Mutating a minibinder against the copper-binding protein CopC

The target was CopC, a methionine-rich copper-binding protein from Solirubrobacter, in a sequence that may cover only one domain: MRKQVTTALAATAAVSAIVTATAFAHTEVKSTYPSKNQSVSKKLSKVTVTFSGQIRSGTIKVTGPSGTISSGKGGRDPRDVKRIAVPIKSSKKAGTYTAKWTMKAADGHTQSGTFKFKIK

The starting design was a three-helix minibinder of 67 residues: DEEDELKDLINEYIWPVYAKYYSQGLTDDQIADKFAKGLAKKIGDEKKEKRIRRLYLELAKEYFSGQ

In silico complex, binder last:
Amino acid sequence: MRKQVTTALAATAAVSAIVTATAFAHTEVKSTYPSKNQSVSKKLSKVTVTFSGQIRSGTIKVTGPSGTISSGKGGRDPRDVKRIAVPIKSSKKAGTYTAKWTMKAADGHTQSGTFKFKIK
Amino acid sequence: DEEDELKDLINEYIWPVYAKYYSQGLTDDQIADKFAKGLAKKIGDEKKEKRIRRLYLELAKEYFSGQ
């Protein structure tokens, strides 16, 4: 009875493909502050996005009823290589805000996304 | 008011300036000195340097301390 050598080669190729796909899928949004649809006070001083893996860079822009309330573009937290943040202006109105973020992962791929939150 | 406007101006530059100097190994006090001197010069109001330094340290503690 002949052994299934073709099966072993197919399994090796499938393992290689799985490992490759897994490596490309490792960096994703882990959490945000504020959380999606969270209602926070006007004392909010920064907005953050935390990723599942190390990142190289990123930006956040926050807009809503008061226009743009993010100060500058923010950036990666030099003390937490998985996080980007942006300062928030002290003067702002209650309402729903949208955070738009961009990120460059450690492997050089870029991502972007949005989330909403409320200031009461 | 004047303090809120100055904080907003500090916030516009604080992130890239802090990240640059922190990556170069400067201490928090060294970064504060460079930031305050640079921003006061940029706005043409060097007499505000001490106030900028105080407000910078307040904001940087909130943003970068890892609390």
């Amino acid at each position: 009875m002949r052994k299934q050598v073709t099966t072993a080669l197919a399994a090796t190729a499938a393992v290689s493909a799985i490992v490759t796909a897994t490596a490309f899928a490792h960096t994703e949004v882990k959490s945000t502050y504020p959380s999606k649809n969270q209602s926070v006070s006007k004392k909010l001083s920064k907005v953050t996005v935390t990723f599942s893996g190390q990142i190289r860079s990123g930006t956040i822009k926050v807009t809503g009823p008061s226009g743009t309330i993010s100060s500058g573009k923010g950036g990666r937290d030099p003390r937490d290589v998985k996080r980007i943040a942006v300062p928030i202006k002290s003067s702002k109105k209650a309402g729903t805000y949208t955070a738009k973020w961009t990120m460059k992962a450690a492997d050089g791929h870029t991502q972007s996304g949005t989330f909403k939150f409320k200031i009461k | 008011d004047e303090e809120d406007e100055l904080k907003d101006l500090i916030n516009e530059y604080i992130w890239p300036v802090y990240a640059k100097y922190y990556s170069q190994g400067l201490t928090d006090d060294q970064i504060a000195d460079k930031f305050a001197k640079g921003l006061a010069k940029k706005i043409g109001d060097e007499k505000k340097e001490k106030r900028i330094r105080r407000l910078y340290l307040e904001l940087a503690k909130e943003y970068f301390s890892g609390q």

The site centred on a target loop running from G74 to D80, together with A85 and P87 on a strand, K89 just beyond them, and S45 and K46 nearby. The binder met it with helix 1, with D28 of helix 2, which formed a salt bridge to target R79, and with the end of helix 3 and the tail after it. All structures and changes in binding described here were computed, and none was measured.

Round 1 changed E to Y at position 12 and A to K at position 19, both in helix 1. E12 had grazed target S71 and G72, and A19 had rested on target P78. The variant ranked worse than the start and could not be placed reliably on the target. Either larger side chain may have crowded the interface.

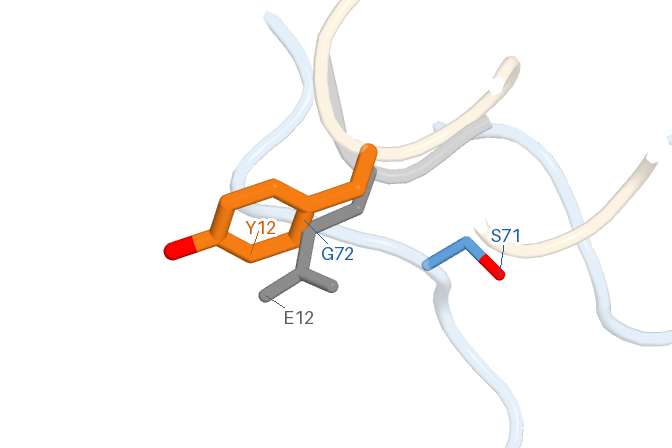
E to Y at position 12 near target S71 and G72, with the old side chain gray, the new one orange and the target's residues blue. Dashes in these pictures mark polar contacts in a single prediction; only those that persist from model to model count as bonds in the text.

Round 2 changed F to M at position 64, in the tail. F64 had lain against target P78, with its backbone hydrogen-bonded to target R79. This ranked worse, and its binding geometry was uncertain. Aromatic rings stack well on proline, and flexible methionine probably made a poor substitute despite being hydrophobic.

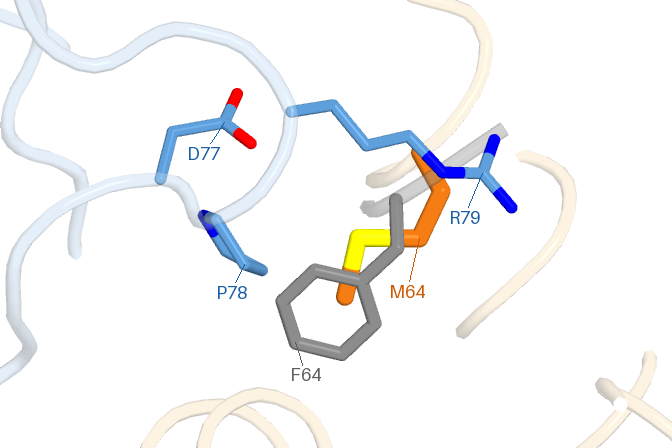
F to M at position 64, with target D77, P78 and R79.

In round 3, E became V at position 62 in helix 3, where glutamate had made a hydrogen bond to target S45. The design ranked worse, with no dependable model of the complex. Valine's side chain cannot form that bond and is poorly suited to helices, and either could have mattered.

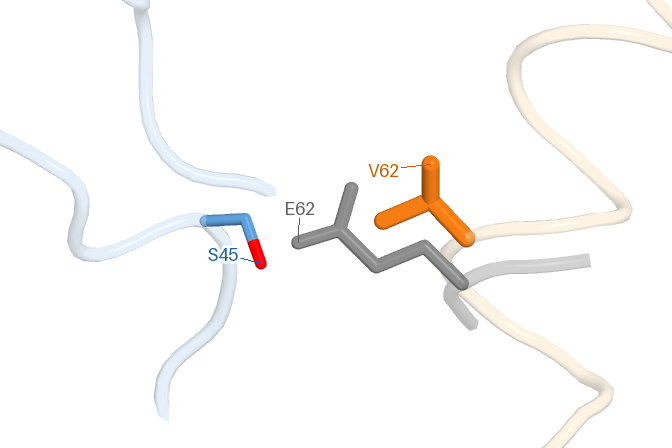
E to V at position 62, with target S45.

Round 4 combined N to A at position 11 with F to V at position 64. N11 had sat against target P87, and F64 against target P78. The pair ranked worse and left the binder's placement unsettled. Both replacements were smaller, so less of each proline may have been covered.

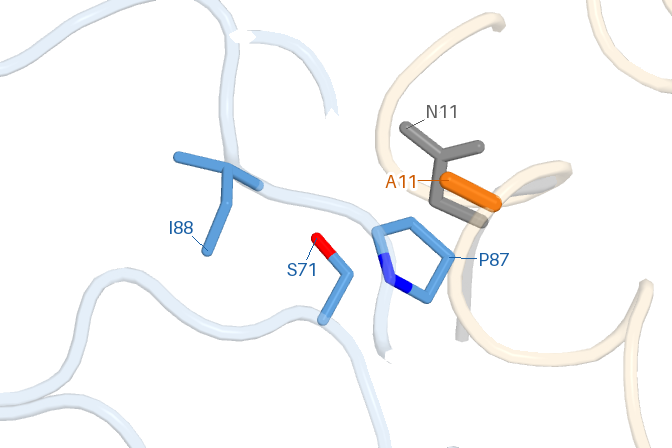
N to A at position 11, with target S71, P87 and I88.

Round 5 changed Y to R at position 63 and F to Q at position 64, beside target P78. Y63, at the end of helix 3, had contacted target S45, K46 and P87, with a backbone hydrogen bond to K46. The result ranked far worse, and no clear arrangement emerged. Arginine may have been repelled by target K46, though losing the ring at 64 could also explain the drop.

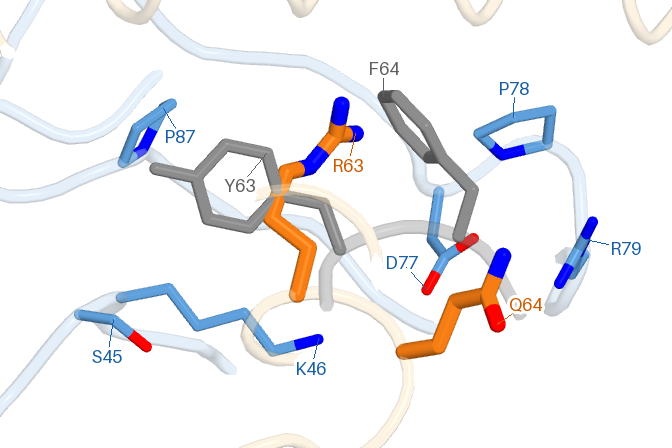
Y to R at position 63 and F to Q at position 64, with target S45, K46, D77, P78, R79 and P87.

The mutations in round 6 were E to R at position 12, near target S71 and G72, and Y to W at position 18. Y18 had leaned on target P78 and hydrogen-bonded to target R79. This variant ranked worse and could not be positioned with confidence. Tryptophan lacks tyrosine's hydroxyl, while arginine brought positive charge toward an already basic site, so either was a plausible cause.

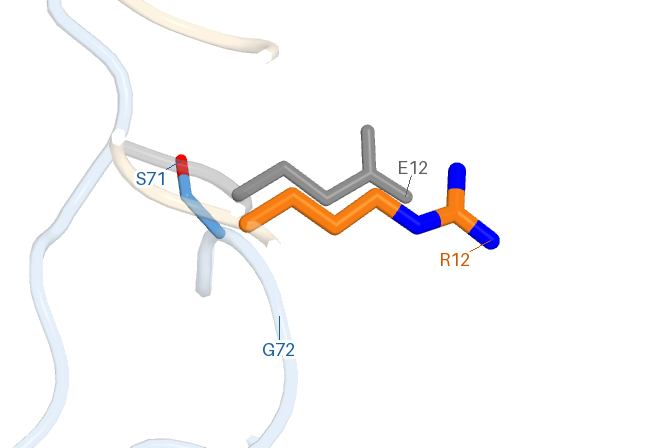
E to R at position 12, with target S71 and G72.

Round 7 paired Y to W at position 63 with F to Q at position 64, replacing the rings that met target P87 and P78. It ranked worse, again without a trustworthy complex. The drop was smaller than in round 5, which shared the glutamine, suggesting that tryptophan was less disruptive than arginine at 63.

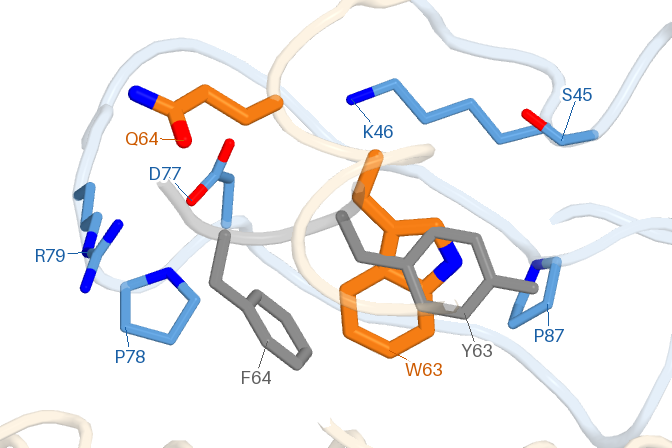
Y to W at position 63 and F to Q at position 64, with target S45, K46, D77, P78, R79 and P87.

In round 8, E became L at position 62 and F became K at position 64, the residues facing target S45 and P78 respectively. The design ranked far worse, and its placement was unclear. Removing an acid and adding a base near target K46 and R79 was probably unfavorable, on top of the lost ring.

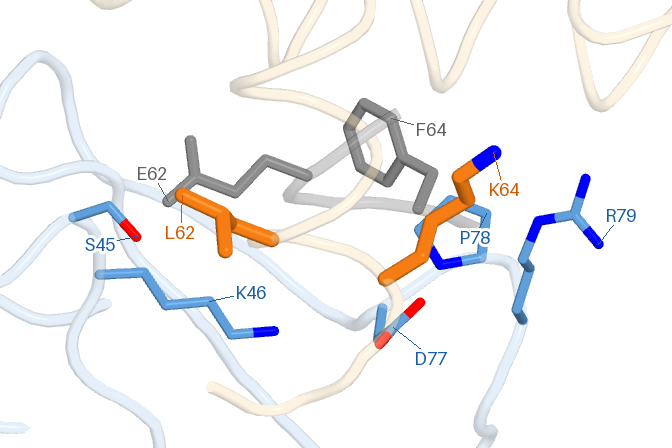
E to L at position 62 and F to K at position 64, with target S45, K46, D77, P78 and R79.

Round 9 changed only F to N at position 64, the residue covering target P78. This ranked far worse and yielded no reliable complex. Since methionine had cost less, the position seemed to need a sizeable nonpolar surface, which small, polar asparagine lacks.

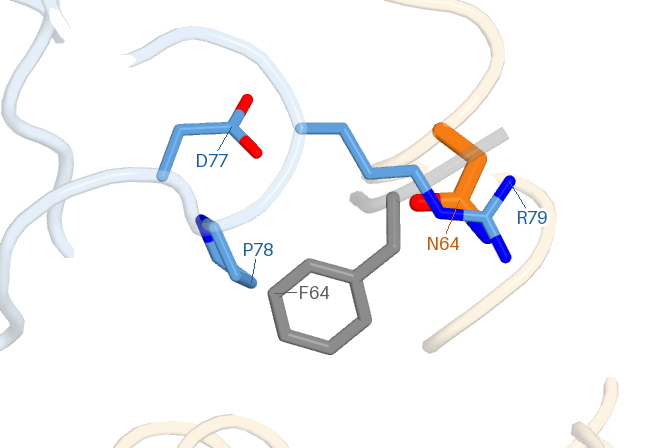
F to N at position 64, laid onto the earlier design's pose, with target D77, P78 and R79.

Round 10 changed N to H at position 11, against target P87, and E to D at position 12, at the edge of target S71 and G72. Together they ranked far worse, with the binder's position in doubt. Histidine may have fitted poorly on the proline, or aspartate may have weakened the helix.

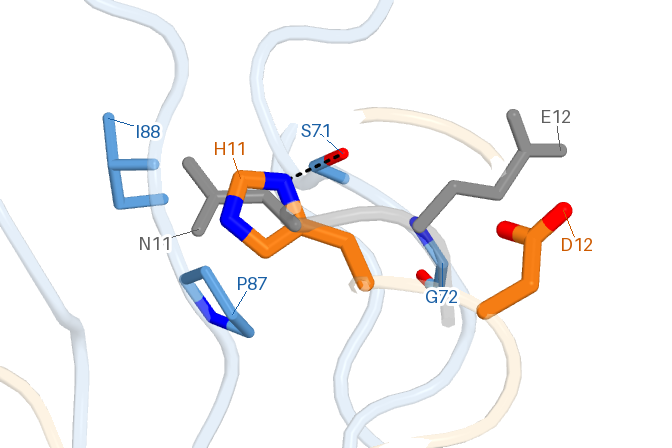
N to H at position 11 and E to D at position 12, with target S71, G72, P87 and I88.

Round 11 changed Y to N at position 63, removing the ring that had lain against target S45, K46 and P87. The variant ranked better and became the best design so far. N63 only brushed target K46, D77 and P87, but the contacts around it shifted. Binder E62 traded its hydrogen bond to target S45 for a backbone bond to target K46, and F64 lost its backbone bond to target R79. Binder S65 gained backbone and side-chain bonds to target D77. The smaller residue probably let the tail settle against the target loop.

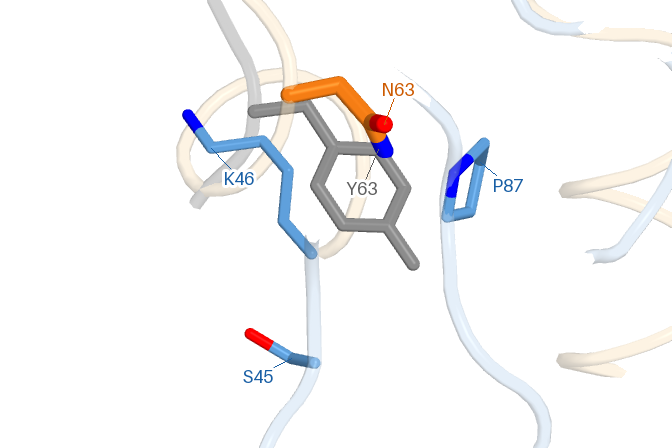
Y to N at position 63, with target S45, K46 and P87.

Round 12, built on the N63 design, changed E to T at position 12 and Y to F at position 56 in helix 3. E12 had skimmed target S71 and G72, while Y56 had no lasting contact with the target. The pair ranked better, and both were kept. T12 made the same light contact and F56 still stood clear of the target, so the contacts did not explain the gain.

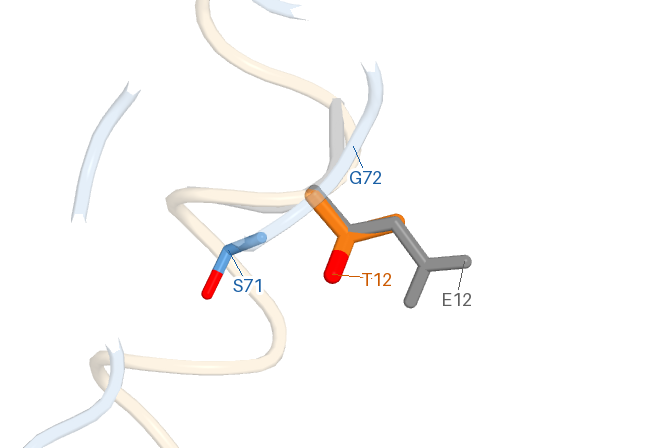
E to T at position 12, with target S71 and G72.

Round 13 changed W to F at position 15 in helix 1 and A to V at position 60 in helix 3. W15 had spread over target G74, G75, R76, D77, A85 and P87, whereas A60 made no steady target contact. This ranked better, and both mutations joined the best design so far. F15 retained target G74, G75, A85 and P87 but gave up R76 and D77, and a backbone bond from binder N63 to target K46 disappeared. The smaller ring may have fitted the glycine, alanine and proline surface more neatly, although V60 could have helped through the binder's fold without engaging the target.

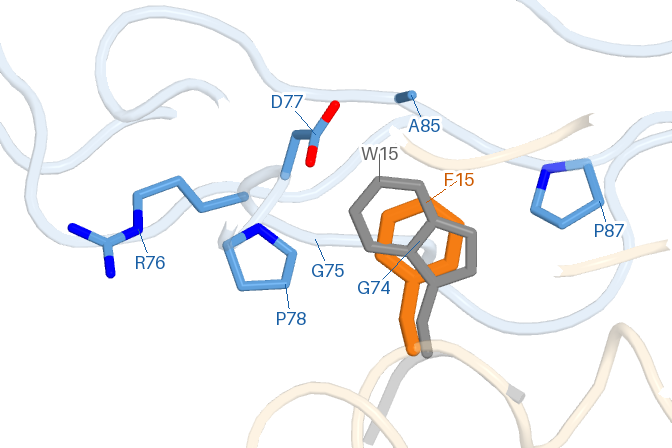
W to F at position 15, with target G74, G75, R76, D77, P78, A85 and P87.

In round 14, F became V at position 15 and F became L at position 64. F15 had covered the patch around target G74 and A85, and F64 now lay on target D77 and P78. The variant ranked far worse than the best design so far and could not be placed reliably. Branched aliphatic side chains probably failed to replace one or both flat rings.

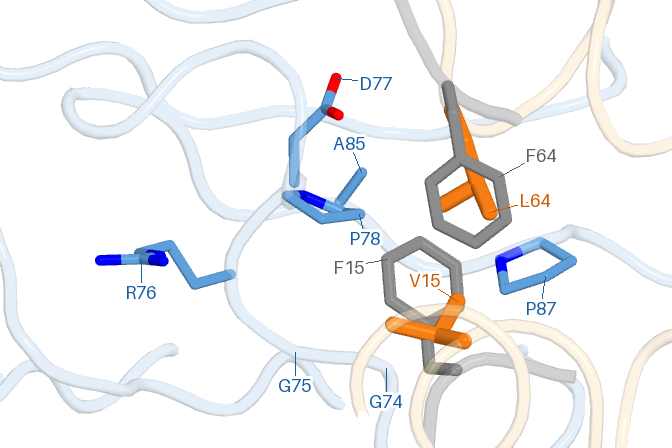
F to V at position 15 and F to L at position 64, with target G74, G75, R76, D77, P78, A85 and P87.

Round 15 changed N to S at position 11, on target P87, and S to K at position 23, which had no steady target contact. The design ranked far worse. S11 still met the proline and K23 stayed off the target, leaving no evident explanation in the contacts.

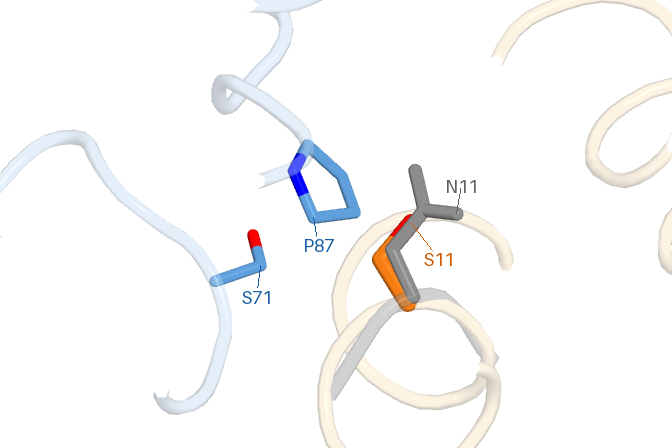
N to S at position 11, with target S71 and P87.

Round 16 changed G to A at position 38 in helix 2, clear of the target, and N back to Y at position 63, which was resting on target P87. It ranked far worse. Y63 contacted target K46 and P87, and binder E62 regained its bond to target S45. However, binder S65 lost its bonds to target D77, and binder D8 lost one to the backbone of target S90. This largely reversed round 11 and supported the idea that tyrosine displaced the tail, though A38 may have contributed.

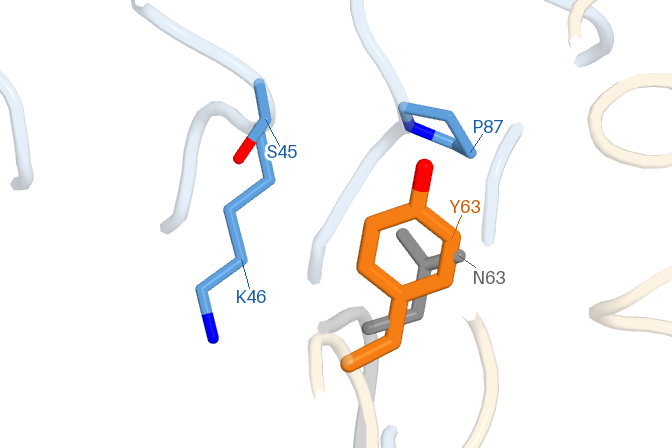
N to Y at position 63, with target S45, K46 and P87.

Round 17 changed D to N at position 8 and F to W at position 64. D8 had lain against target K89 and bonded to the backbone of target S90, while F64 covered target D77 and P78. The combination ranked far worse. N8 stayed on K89 but lost the charge and the bond. W64 shifted to target P78 and R79, bonding to R79 through its backbone. Binder D4 and N63 gained hydrogen bonds to target S90 and K46 respectively, but binder E62 and S65 lost their backbone bonds to target K46 and D77. A displaced tail or weaker attraction to the lysine could have been responsible.

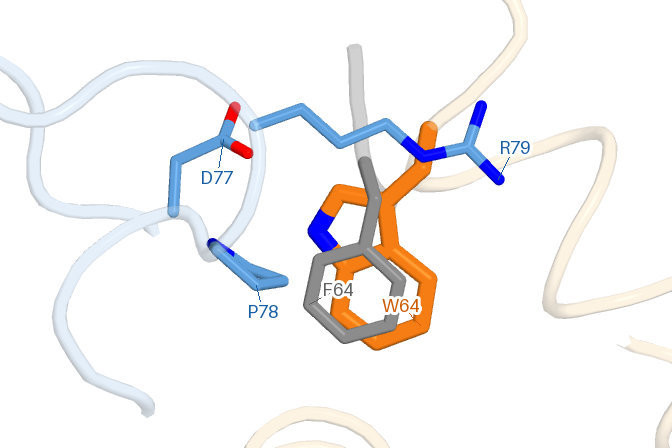
F to W at position 64, with target D77, P78 and R79.

Round 18 changed D to S at position 8, beside target K89 and S90, and F to M at position 15, over target G74, G75, A85 and P87. This ranked far worse, with no convincing complex. The loss of an acid and the loss of a ring were both plausible causes.

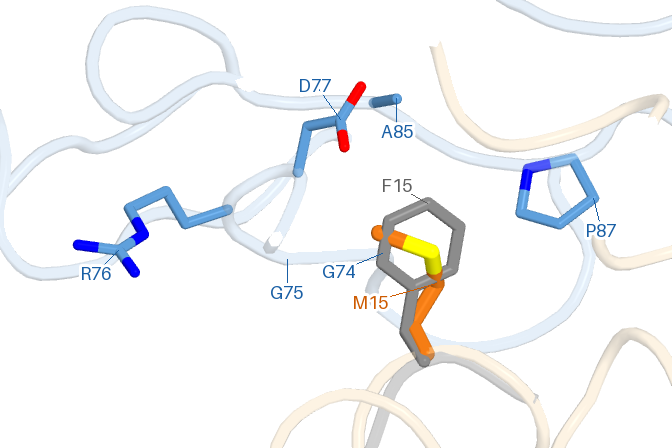
F to M at position 15, with target G74, G75, R76, D77, A85 and P87.

The best design overall came from round 13 and carried T12, F15, F56, V60 and N63. It ranked far better than the start, and its interface was predicted with confidence. Its sequence was: DEEDELKDLINTYIFPVYAKYYSQGLTDDQIADKFAKGLAKKIGDEKKEKRIRRLFLELVKENFSGQ

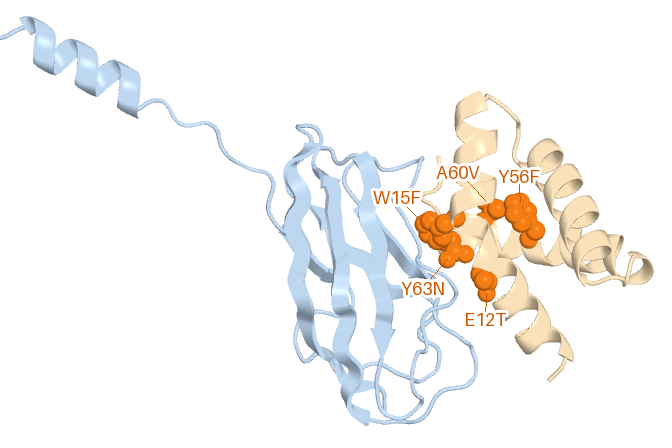
The whole final complex, with the target pale blue, the binder pale orange and the side chains that differ from the start as orange spheres.

For this target, the predictions favored aromatic rings on the prolines and glycines, flanked by acidic and polar groups. Binder F15 covered target G74, G75, A85 and P87, while Y18, Y22 and F64 gathered around target P78. Binder N11 and N63 also met target P87. Among the acids, binder D28 paired with target R79, D8 lay by target K89 and E62 bonded through its backbone to target K46. A small polar residue at 63 appeared to let binder S65 hydrogen-bond to target D77, R79 and R83.

The predictions disfavored a bulky residue at 63, valine at 62 and every tested replacement of F64. They also went against variants that removed the ring at 15, replaced D8 or N11, or added positive charge, although those mutations always came in pairs and their individual effects remained uncertain.